Deazaflavin-dependent nitroreductase from Nocardia asteroides offers a binder a chemically mixed site. Exposed aromatic and methionine side chains sit among arginines, next to strands and loops with polar backbone groups. A binder has to cover the greasy surface without stranding those charges and hydrogen-bonding groups away from water.

Target sequence: MSANQSKNSHGGFSRWMQHRMNARMNRKIRGGNGTFMGMDVLILNTVGRRSGAPRQTPISWFPGDDGTYLLVASGGKNGHPDWHLNLMGHPEQATIELPGEAPRPVTPRVLTGAERATAWESITSAQPRYGKYQAKSEHEYAVVSLSAR

The starting design is a 94-residue helical minibinder with an acidic tail: SFDIPEEARAFLKELMHPRNLRRFLRFLEEEAAEDGDDLPDEVEEVLEELRRVARSGSSGSEEDAELLKVLARGFLYWFDMNQGDSDDDDDDDD

Predicted structure:
Amino acid sequence: MSANQSKNSHGGFSRWMQHRMNARMNRKIRGGNGTFMGMDVLILNTVGRRSGAPRQTPISWFPGDDGTYLLVASGGKNGHPDWHLNLMGHPEQATIELPGEAPRPVTPRVLTGAERATAWESITSAQPRYGKYQAKSEHEYAVVSLSAR
Amino acid sequence: SFDIPEEARAFLKELMHPRNLRRFLRFLEEEAAEDGDDLPDEVEEVLEELRRVARSGSSGSEEDAELLKVLARGFLYWFDMNQGDSDDDDDDDD
Repeated sequence: MSANQSKNSHGGFSRWMQHRMNARMNRKIRGGNGTFMGMDVLILNTVGRRSGAPRQTPISWFPGDDGTYLLVASGGKNGHPDWHLNLMGHPEQATIELPGEAPRPVTPRVLTGAERATAWESITSAQPRYGKYQAKSEHEYAVVSLSAR
Repeated sequence: SFDIPEEARAFLKELMHPRNLRRFLRFLEEEAAEDGDDLPDEVEEVLEELRRVARSGSSGSEEDAELLKVLARGFLYWFDMNQGDSDDDDDDDD
């Protein structure tokens, strides 16, 4: 039995579990608890890039320059998580929720060049496993900076 | 094949202990109860497999190990890989 066959027979369960865990984490964040296993988490609110349907994704974040929030677009199909695609497709509709706070509009910006390199160094110093993930990925993870408006 | 980071190995190791598997299963059962009759059949099937493993204790069988690896991968994907959904907006689906 290949891993693909096992994944296929458990695909619906994995999606269900992820959905339930996201919903539980979103409730925790809205209740004022934005820490999970030593990581800071926020809720990223986006709209689907094709459907326009609202999406609410709990995401780990790292501090960036000038009070911005850094997200790492790791995982996902073809190297891009859905939240990243939605965010870039409808950036003007993105908001974040910090623990216990109302949604706040943000402006996303994908970091490049030396700015990305500096951010990546800070992220992997705080959480070394992102370096291990990147080493095994065929695609360079995007680092997205969110600036509150 | 699976490349399992240290955190997932620790979670998986803990899940192999019957007490911890029962606690995790209880969490999943509580979440499933929220869906009631809308719970997808595939989820109920996996829950039955987990109930069986929890009753018989941790096992070295290939089938049980693969089930637990699927759980660990889903947990890690949720925990470490930006905790976002794994689906495209158009991943359907359908």

All structures and binding effects here are computed, not measured. Each mutant is made from the current lead, initially the starting design, and mutations are always in the binder.

## Mutant 1: D85->H

The D85->H variant is predicted to keep its affinity. Binder D85, in the tail, lies near the like charge of target D82. Histidine removes that pairing but only grazes target S74 and G75. The pose shifts, and binder D90 gains a hydrogen bond to target N86, with no clear net benefit. The lead is unchanged.

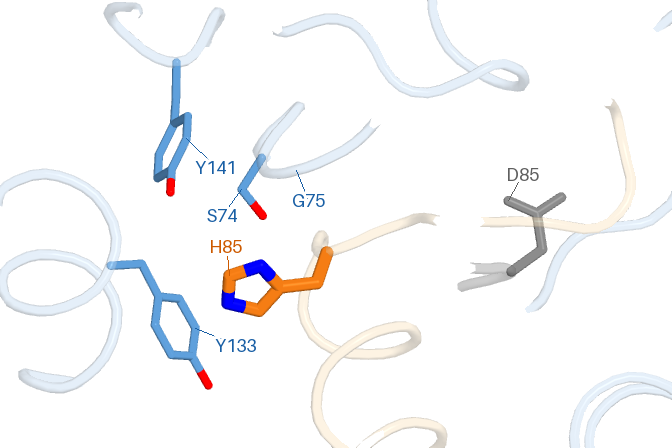
D85->H near target S74, G75, Y133 and Y141, with the old binder overlaid on the new pose, the old side chain gray, the new one orange and target residues blue. Dashes in these pictures mark polar contacts in a single prediction; the text goes by what most predictions agree on, which may be fewer bonds.

## Mutant 2: V43->F, F75->Y, F79->T

Think of V43->F, F75->Y and F79->T together as neutral for predicted binding. In helix 3, binder F43 meets target F13 and W16, as valine does. In helix 4, Y75 gives up target M21, and the small T79 loses phenylalanine's contacts with target F36, M37, M39 and R129. The pose shifts, and new contacts, such as binder F24 against target M17, may compensate. None of these mutations is kept.

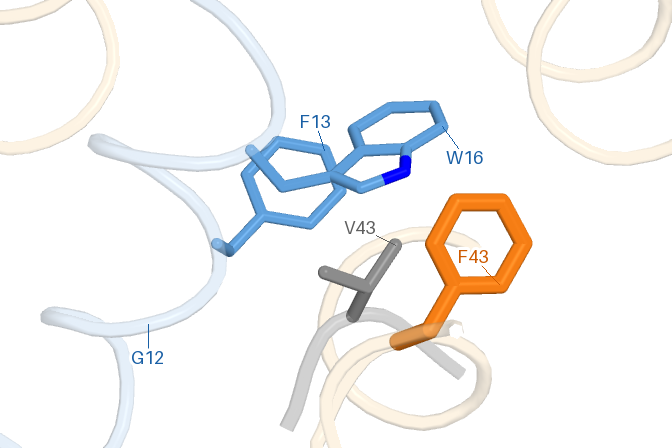
V43->F beside target G12, F13 and W16.

## Mutant 3: L28->I, D35->E, D91->S

Introducing L28->I, D35->E and D91->S decreases predicted affinity, and the mutant cannot be placed reliably. In the lead's helix 2, L28 rests against target F13, W16 and M17, while D35 hydrogen-bonds to target W16 and pairs with R20. Binder D91 has no stable partner. Earlier branching at 28 or a longer acid at 35 could spoil the fit, but the effects cannot be separated. The lead stays.

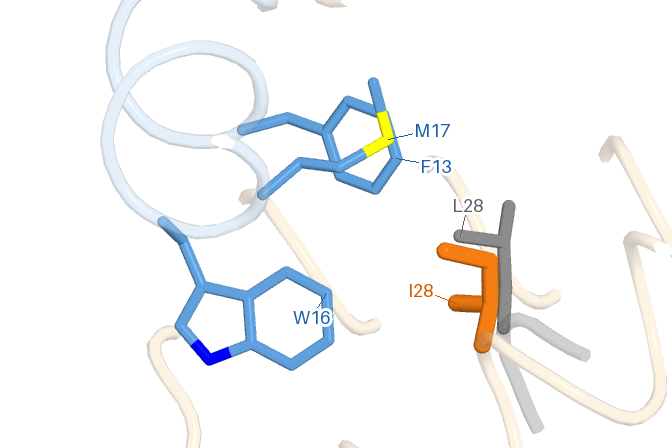
L28->I beside target F13, W16 and M17.

## Mutant 4: D3->F, A32->M, L67->N

With D3->F, A32->M and L67->N, computed affinity falls relative to the current lead, and no dependable binding mode emerges. Phenylalanine cannot replace binder D3's salt bridge to target K136. Methionine adds bulk where A32 meets target W16, and asparagine makes the L67 contact with target H10 polar. Any of these could be costly, and all are dropped.

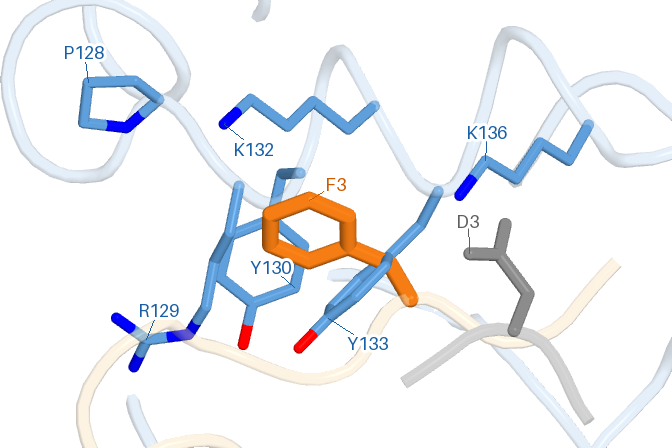
D3->F overlaid on the earlier pose, near target R129, Y133 and K136.

## Mutant 5: F27->Y, L47->M, F75->Y

The set F27->Y, L47->M and F75->Y is predicted to underperform the current lead, with its placement uncertain. In the lead, F27 lies against target R24 and F75 against target M21, while L47 makes no lasting contact. Burying new hydroxyls may carry a cost, but mutant 2 tolerates Y75, so the cause is unresolved. The set is discarded.

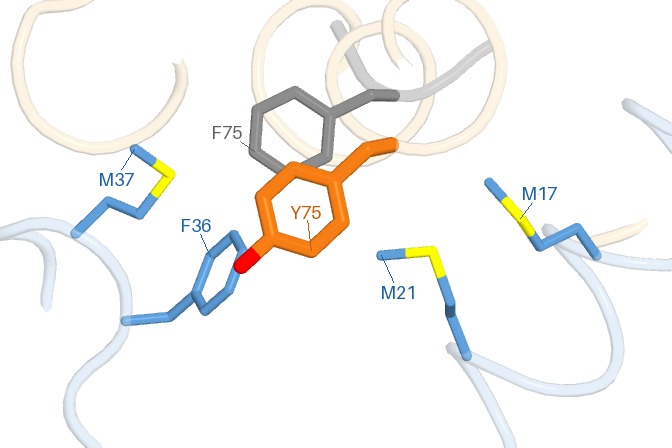
F75->Y beside target M17, M21, F36 and M37.

## Mutant 6: D38->G, W78->F

After D38->G and W78->F, the binder is expected to hold the target more tightly than the current lead does. Binder loop position 38 stays off the interface. In helix 4, W78 touches target Q18, M21, M25 and F36 and hydrogen-bonds to N22; phenylalanine retains only M21 and F36. The pose shifts, and target R129 and Y130 gain hydrogen bonds from the binder's F79 backbone and D80, respectively.

The smaller ring may let the helix settle differently, though a more flexible loop could also contribute. Both mutations enter the new lead.

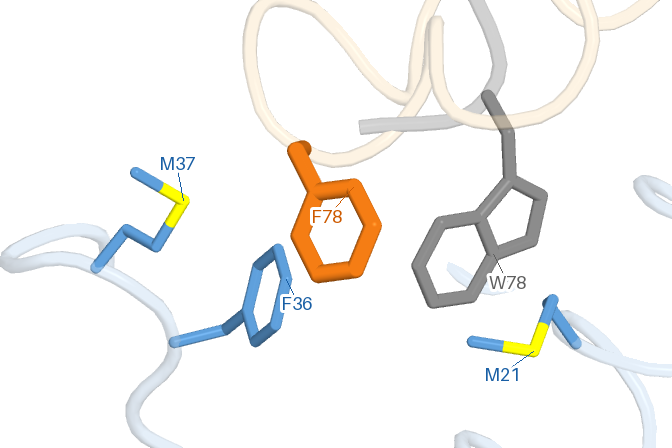
W78->F near target M21, F36 and M37, with the old binder overlaid on the new pose.

## Mutant 7: E45->R

The E45->R variant keeps its modelled affinity. Binder E45, in helix 3, has no persistent partner, and arginine only brushes target S9, while some tail contacts lapse. The position appears too peripheral for charge reversal to matter, and the mutation is not retained.

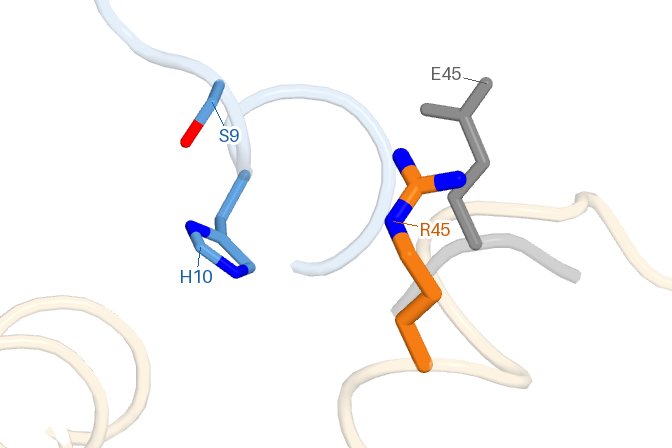
E45->R near target S9 and H10.

## Mutant 8: F27->I, F75->Y, N82->L

F27->I, F75->Y and N82->L amount to a neutral change in predicted binding, although the binder adopts a different pose. Position 27 moves from target M21 and R24 to F13, S14 and M17, and position 75 from target M17 to M21 and F36. Binder N82 hydrogen-bonds to the backbone of target S60 and V72, which a leucine side chain cannot do; L82 instead bonds to target Q18 through its backbone. One arrangement seems to replace another of similar worth, and the lead stands.

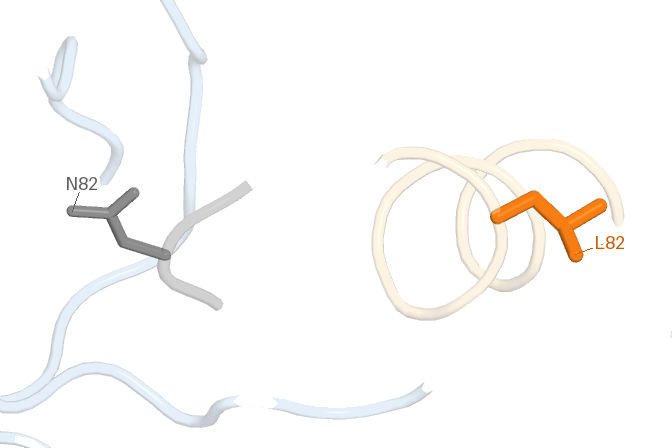
N82->L, with the old binder overlaid on the new pose and no target residue close enough to draw.

## Mutant 9: E31->Q, F75->S, D80->P

Introducing E31->Q, F75->S and D80->P lowers predicted affinity and leaves no trustworthy pose. Glutamine lacks the charge that pairs binder E31 with target R20 and R24. Serine removes the ring touching target M17. Proline cannot make D80's hydrogen bonds to target S74 and Y130, and may distort helix 4. With several plausible causes, none can be singled out. The lead is unchanged.

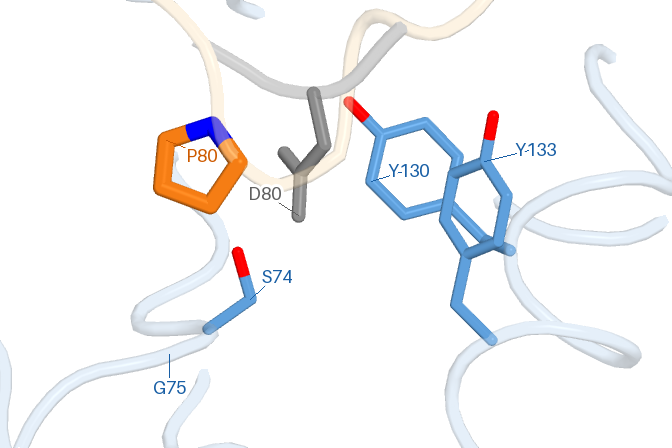
D80->P near target S74, G75, Y130 and Y133.

## Mutant 10: E42->A, D80->F, D88->A

For E42->A, D80->F and D88->A, computed affinity drops below that of the current lead, without a well-defined complex. Alanine shortens binder E42, which lies against target G12, and phenylalanine removes D80's hydrogen-bonding carboxylate. Binder D88 only skims target R55. The loss at 80 is a reasonable suspect in this pose, but it is not isolated. All three are dropped.

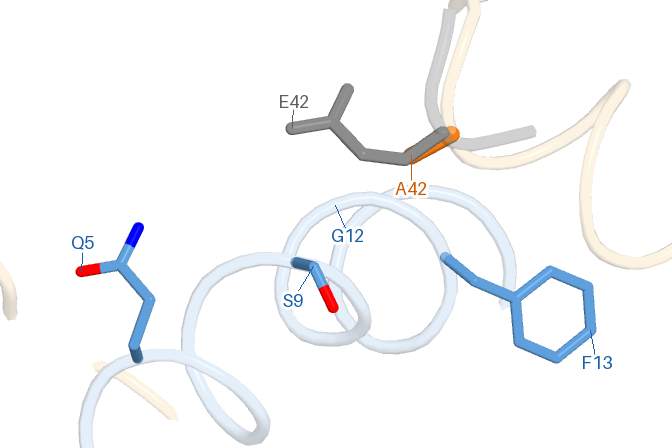
E42->A near target S9, G12 and F13.

## Mutant 11: D88->R

The mutation D88->R is predicted to match the current lead. Binder position 88 trades a glancing contact with target R55 for a hydrogen bond to target D82, made through the binder's backbone and so needing no arginine. Elsewhere in the tail, D92 pairs with target R49. These exchanges bring no clear advantage, and D88 stays.

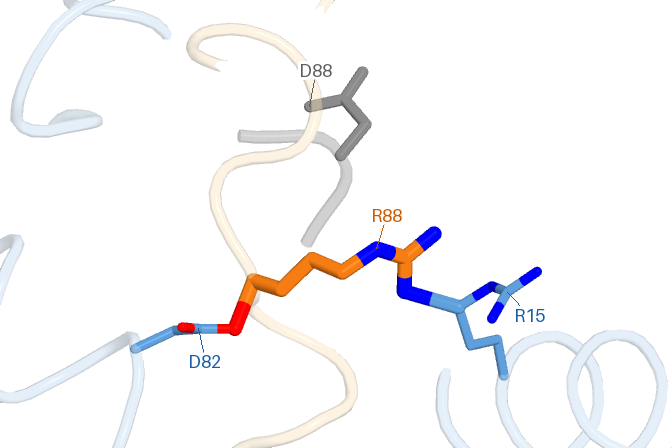
D88->R near target R15 and D82, with the old binder overlaid on the new pose.

## Mutant 12: E34->L

After E34->L, the binder is expected to hold on about as tightly as the current lead does. In helix 2, a salt bridge to target R20 becomes a nonpolar contact with the same residue. Arginine's hydrocarbon stem can accommodate leucine, and other binder acids are nearby, which may explain the tolerance. The mutation is not kept.

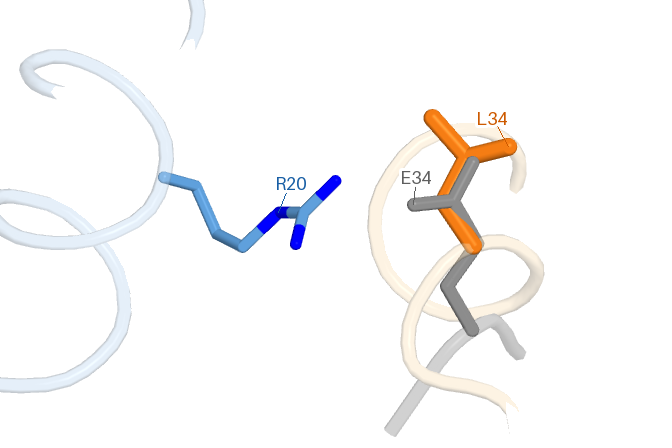
E34->L beside target R20.

## Mutant 13: F27->I, F79->Y, N82->L

The F27->I, F79->Y and N82->L variant shows a large gain in predicted affinity. Binder I27 keeps phenylalanine's contacts with target M21 and R24. Y79 holds target M37, adds M39 and hydrogen-bonds to R129 through its side chain. L82 nestles among target M25, F36, M39 and P58, while its backbone bonds to target S60. As the pose shifts, binder E30 pairs with target R24, and binder D80 loses its hydrogen bonds.

Covering this nonpolar patch while satisfying nearby polar groups plausibly explains the gain. Yet I27 and L82 give no predicted gain in mutant 8, where the tyrosine is at 75 instead of 79, so the credit belongs to the combination. All three enter the new lead.

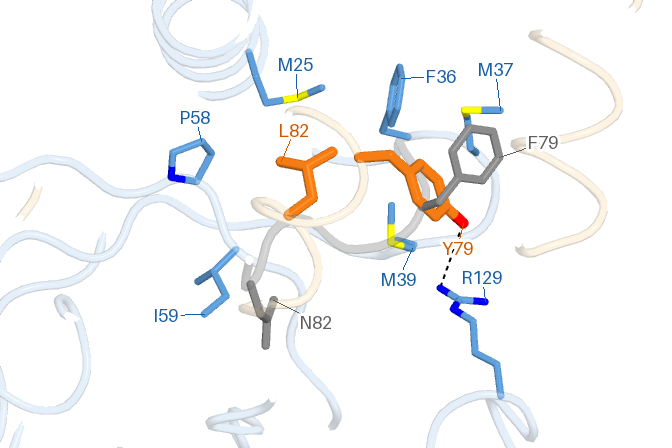
N82->L and F79->Y among target M25, F36, M37, M39, P58 and R129, with the old binder overlaid on the new pose.

## Mutant 14: E7->K, L82->W, D88->T

Think of E7->K, L82->W and D88->T as a major downgrade to predicted binding, with no reliable placement. Binder E7 and D88 touch the target only lightly, whereas L82 is surrounded by target M25, F36, M39 and P58. Tryptophan may be too large there and disrupt the backbone pairing with target S60, though the other mutations could contribute. The lead stays.

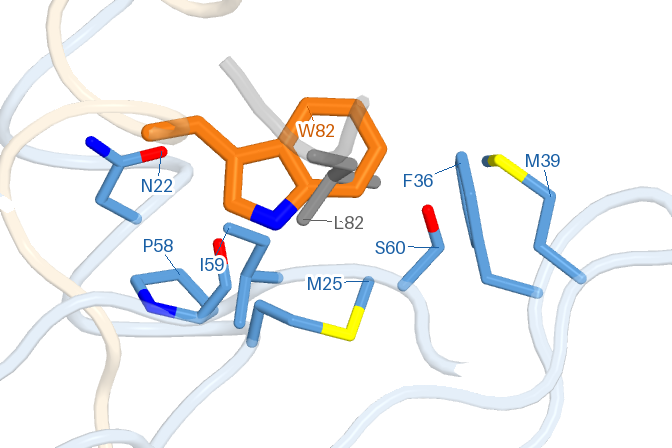
L82->W overlaid on the earlier pose, among target M25, F36, M39, P58 and S60.

## Mutant 15: E31->Q, D91->S

Introducing E31->Q and D91->S sharply decreases predicted affinity and leaves the pose unresolved. Binder E31 now pairs with target R20, R24 and R27, while D91 makes only marginal contacts. Losing the charge within that arginine cluster is the likelier cause and agrees with mutant 9. However, D91->S also appears in the weaker-ranked mutant 3, and neither is tested alone. Both are discarded.

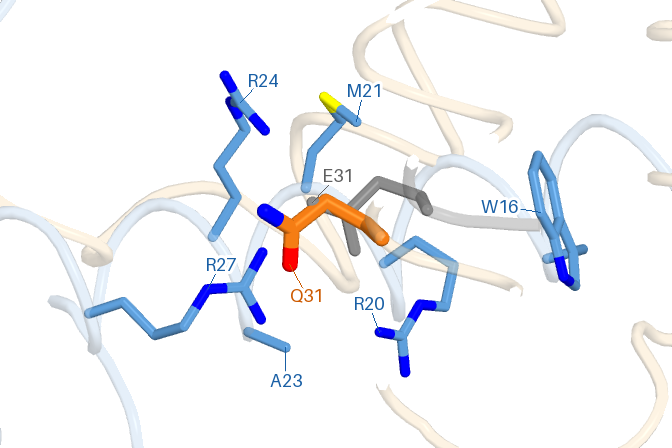
E31->Q overlaid on the earlier pose, near target W16, R20, R24 and R27.

## Mutant 16: D85->H

With D85->H, computed affinity rises relative to the current lead. Binder D85 now lies against target S74 and G75, and histidine keeps the S74 contact. Binder L47 gains target F13, while F24 and L82 lose their contacts with target M21 and M25, respectively.

The contacts alone do not explain the gain. The same mutation is neutral in mutant 1, so shedding this charge may help only once the residue sits against the target's loop. H85 enters the new lead.

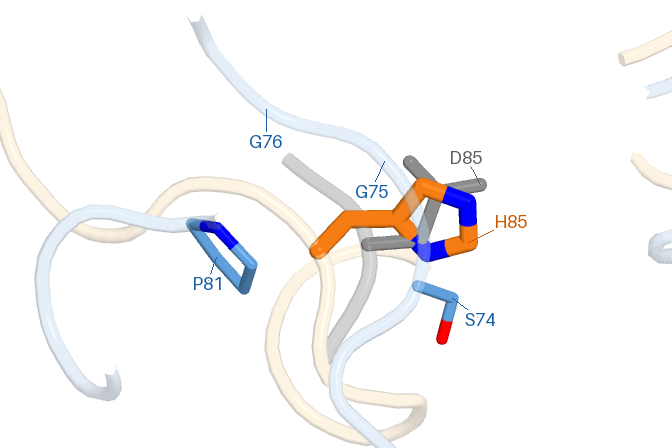
D85->H beside target S74, G75, G76 and P81.

## Mutant 17: D90->F

The mutation D90->F matches the current lead in predicted binding. Binder D90 has no regular partner, while phenylalanine rests against target R15. A ring can stack on arginine, but restraining a flexible tail may cancel the benefit. The lead is unchanged.

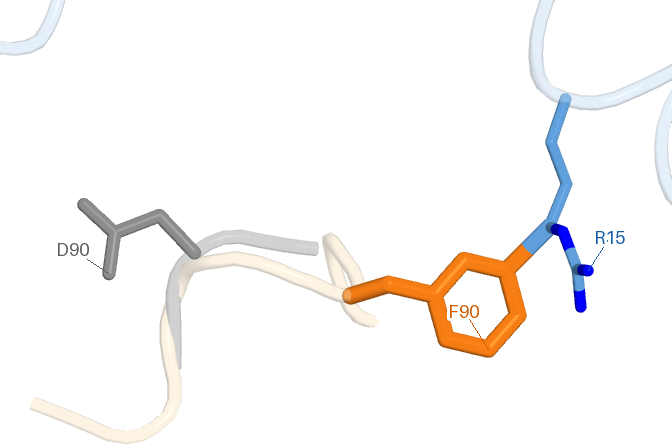
D90->F beside target R15, with the old binder overlaid on the new pose.

## Mutant 18: E66->D, D80->R, D88->E

After E66->D, D80->R and D88->E, the modelled grip is about as tight as the current lead's. Binder positions 66 and 80 lack stable contacts before and after, and E88 merely grazes target R15, Q18, H19 and D82. Position 80 accepts charge reversal here, probably because its earlier hydrogen bonds are already gone. None of these mutations is kept.

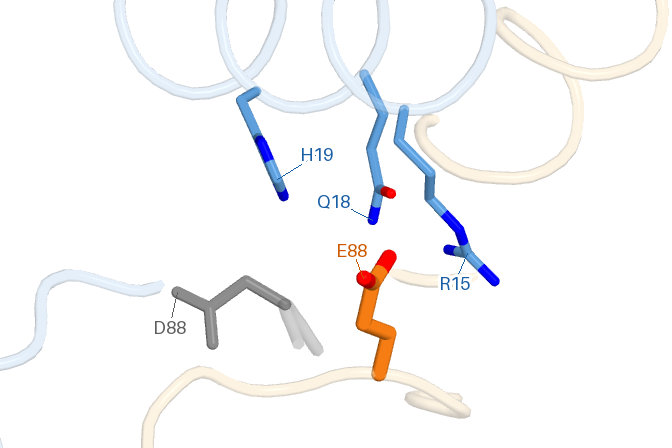
D88->E near target R15, Q18 and H19, with the old binder overlaid on the new pose.

## What the predictions favor

The best design is mutant 16, carrying F27->I, D38->G, W78->F, F79->Y, N82->L and D85->H. Its interface is confidently modelled, and its predicted binding is far better than the starting design's.

Final sequence: SFDIPEEARAFLKELMHPRNLRRFLRILEEEAAEDGDGLPDEVEEVLEELRRVARSGSSGSEEDAELLKVLARGFLYFYDMLQGHSDDDDDDDD

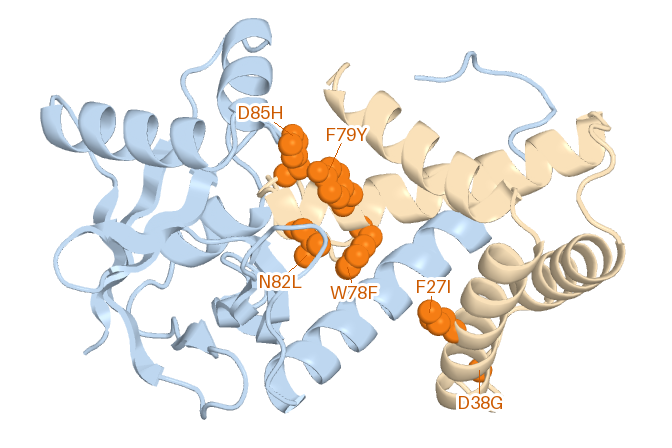
The final complex, with the target pale blue, the binder pale orange and side chains that differ from the start as orange spheres.

Along the target's first helix, the predictions favor nonpolar cover flanked by acids. Binder F24, L28, A32, L39, V43, V46, L47, V70 and L71 cover target F13, W16 and M17. Binder E30, E31 and D35 meet the cluster of target R20, R24 and R27, with E31 at its centre. Farther away, binder D3 pairs with target K136.

In binder helix 4, they favor hydrophobic side chains of fitting size: phenylalanine at 75 and 78 and leucine at 82 around target F36, and tyrosine at 79 to touch target M37 and M39 while hydrogen-bonding to R129. The binder's backbone from 82 to 84 bonds to target S60 and S74, and in this pose histidine is preferred over aspartate at 85.

The changes to avoid, judging from mutants with several mutations, are neutralizing binder E31, putting a bulky ring at 82, and disturbing the close fit around target W16 at binder positions 28, 32 and 35. Changing peripheral charges or adding contacts far along the tail brings little predicted benefit.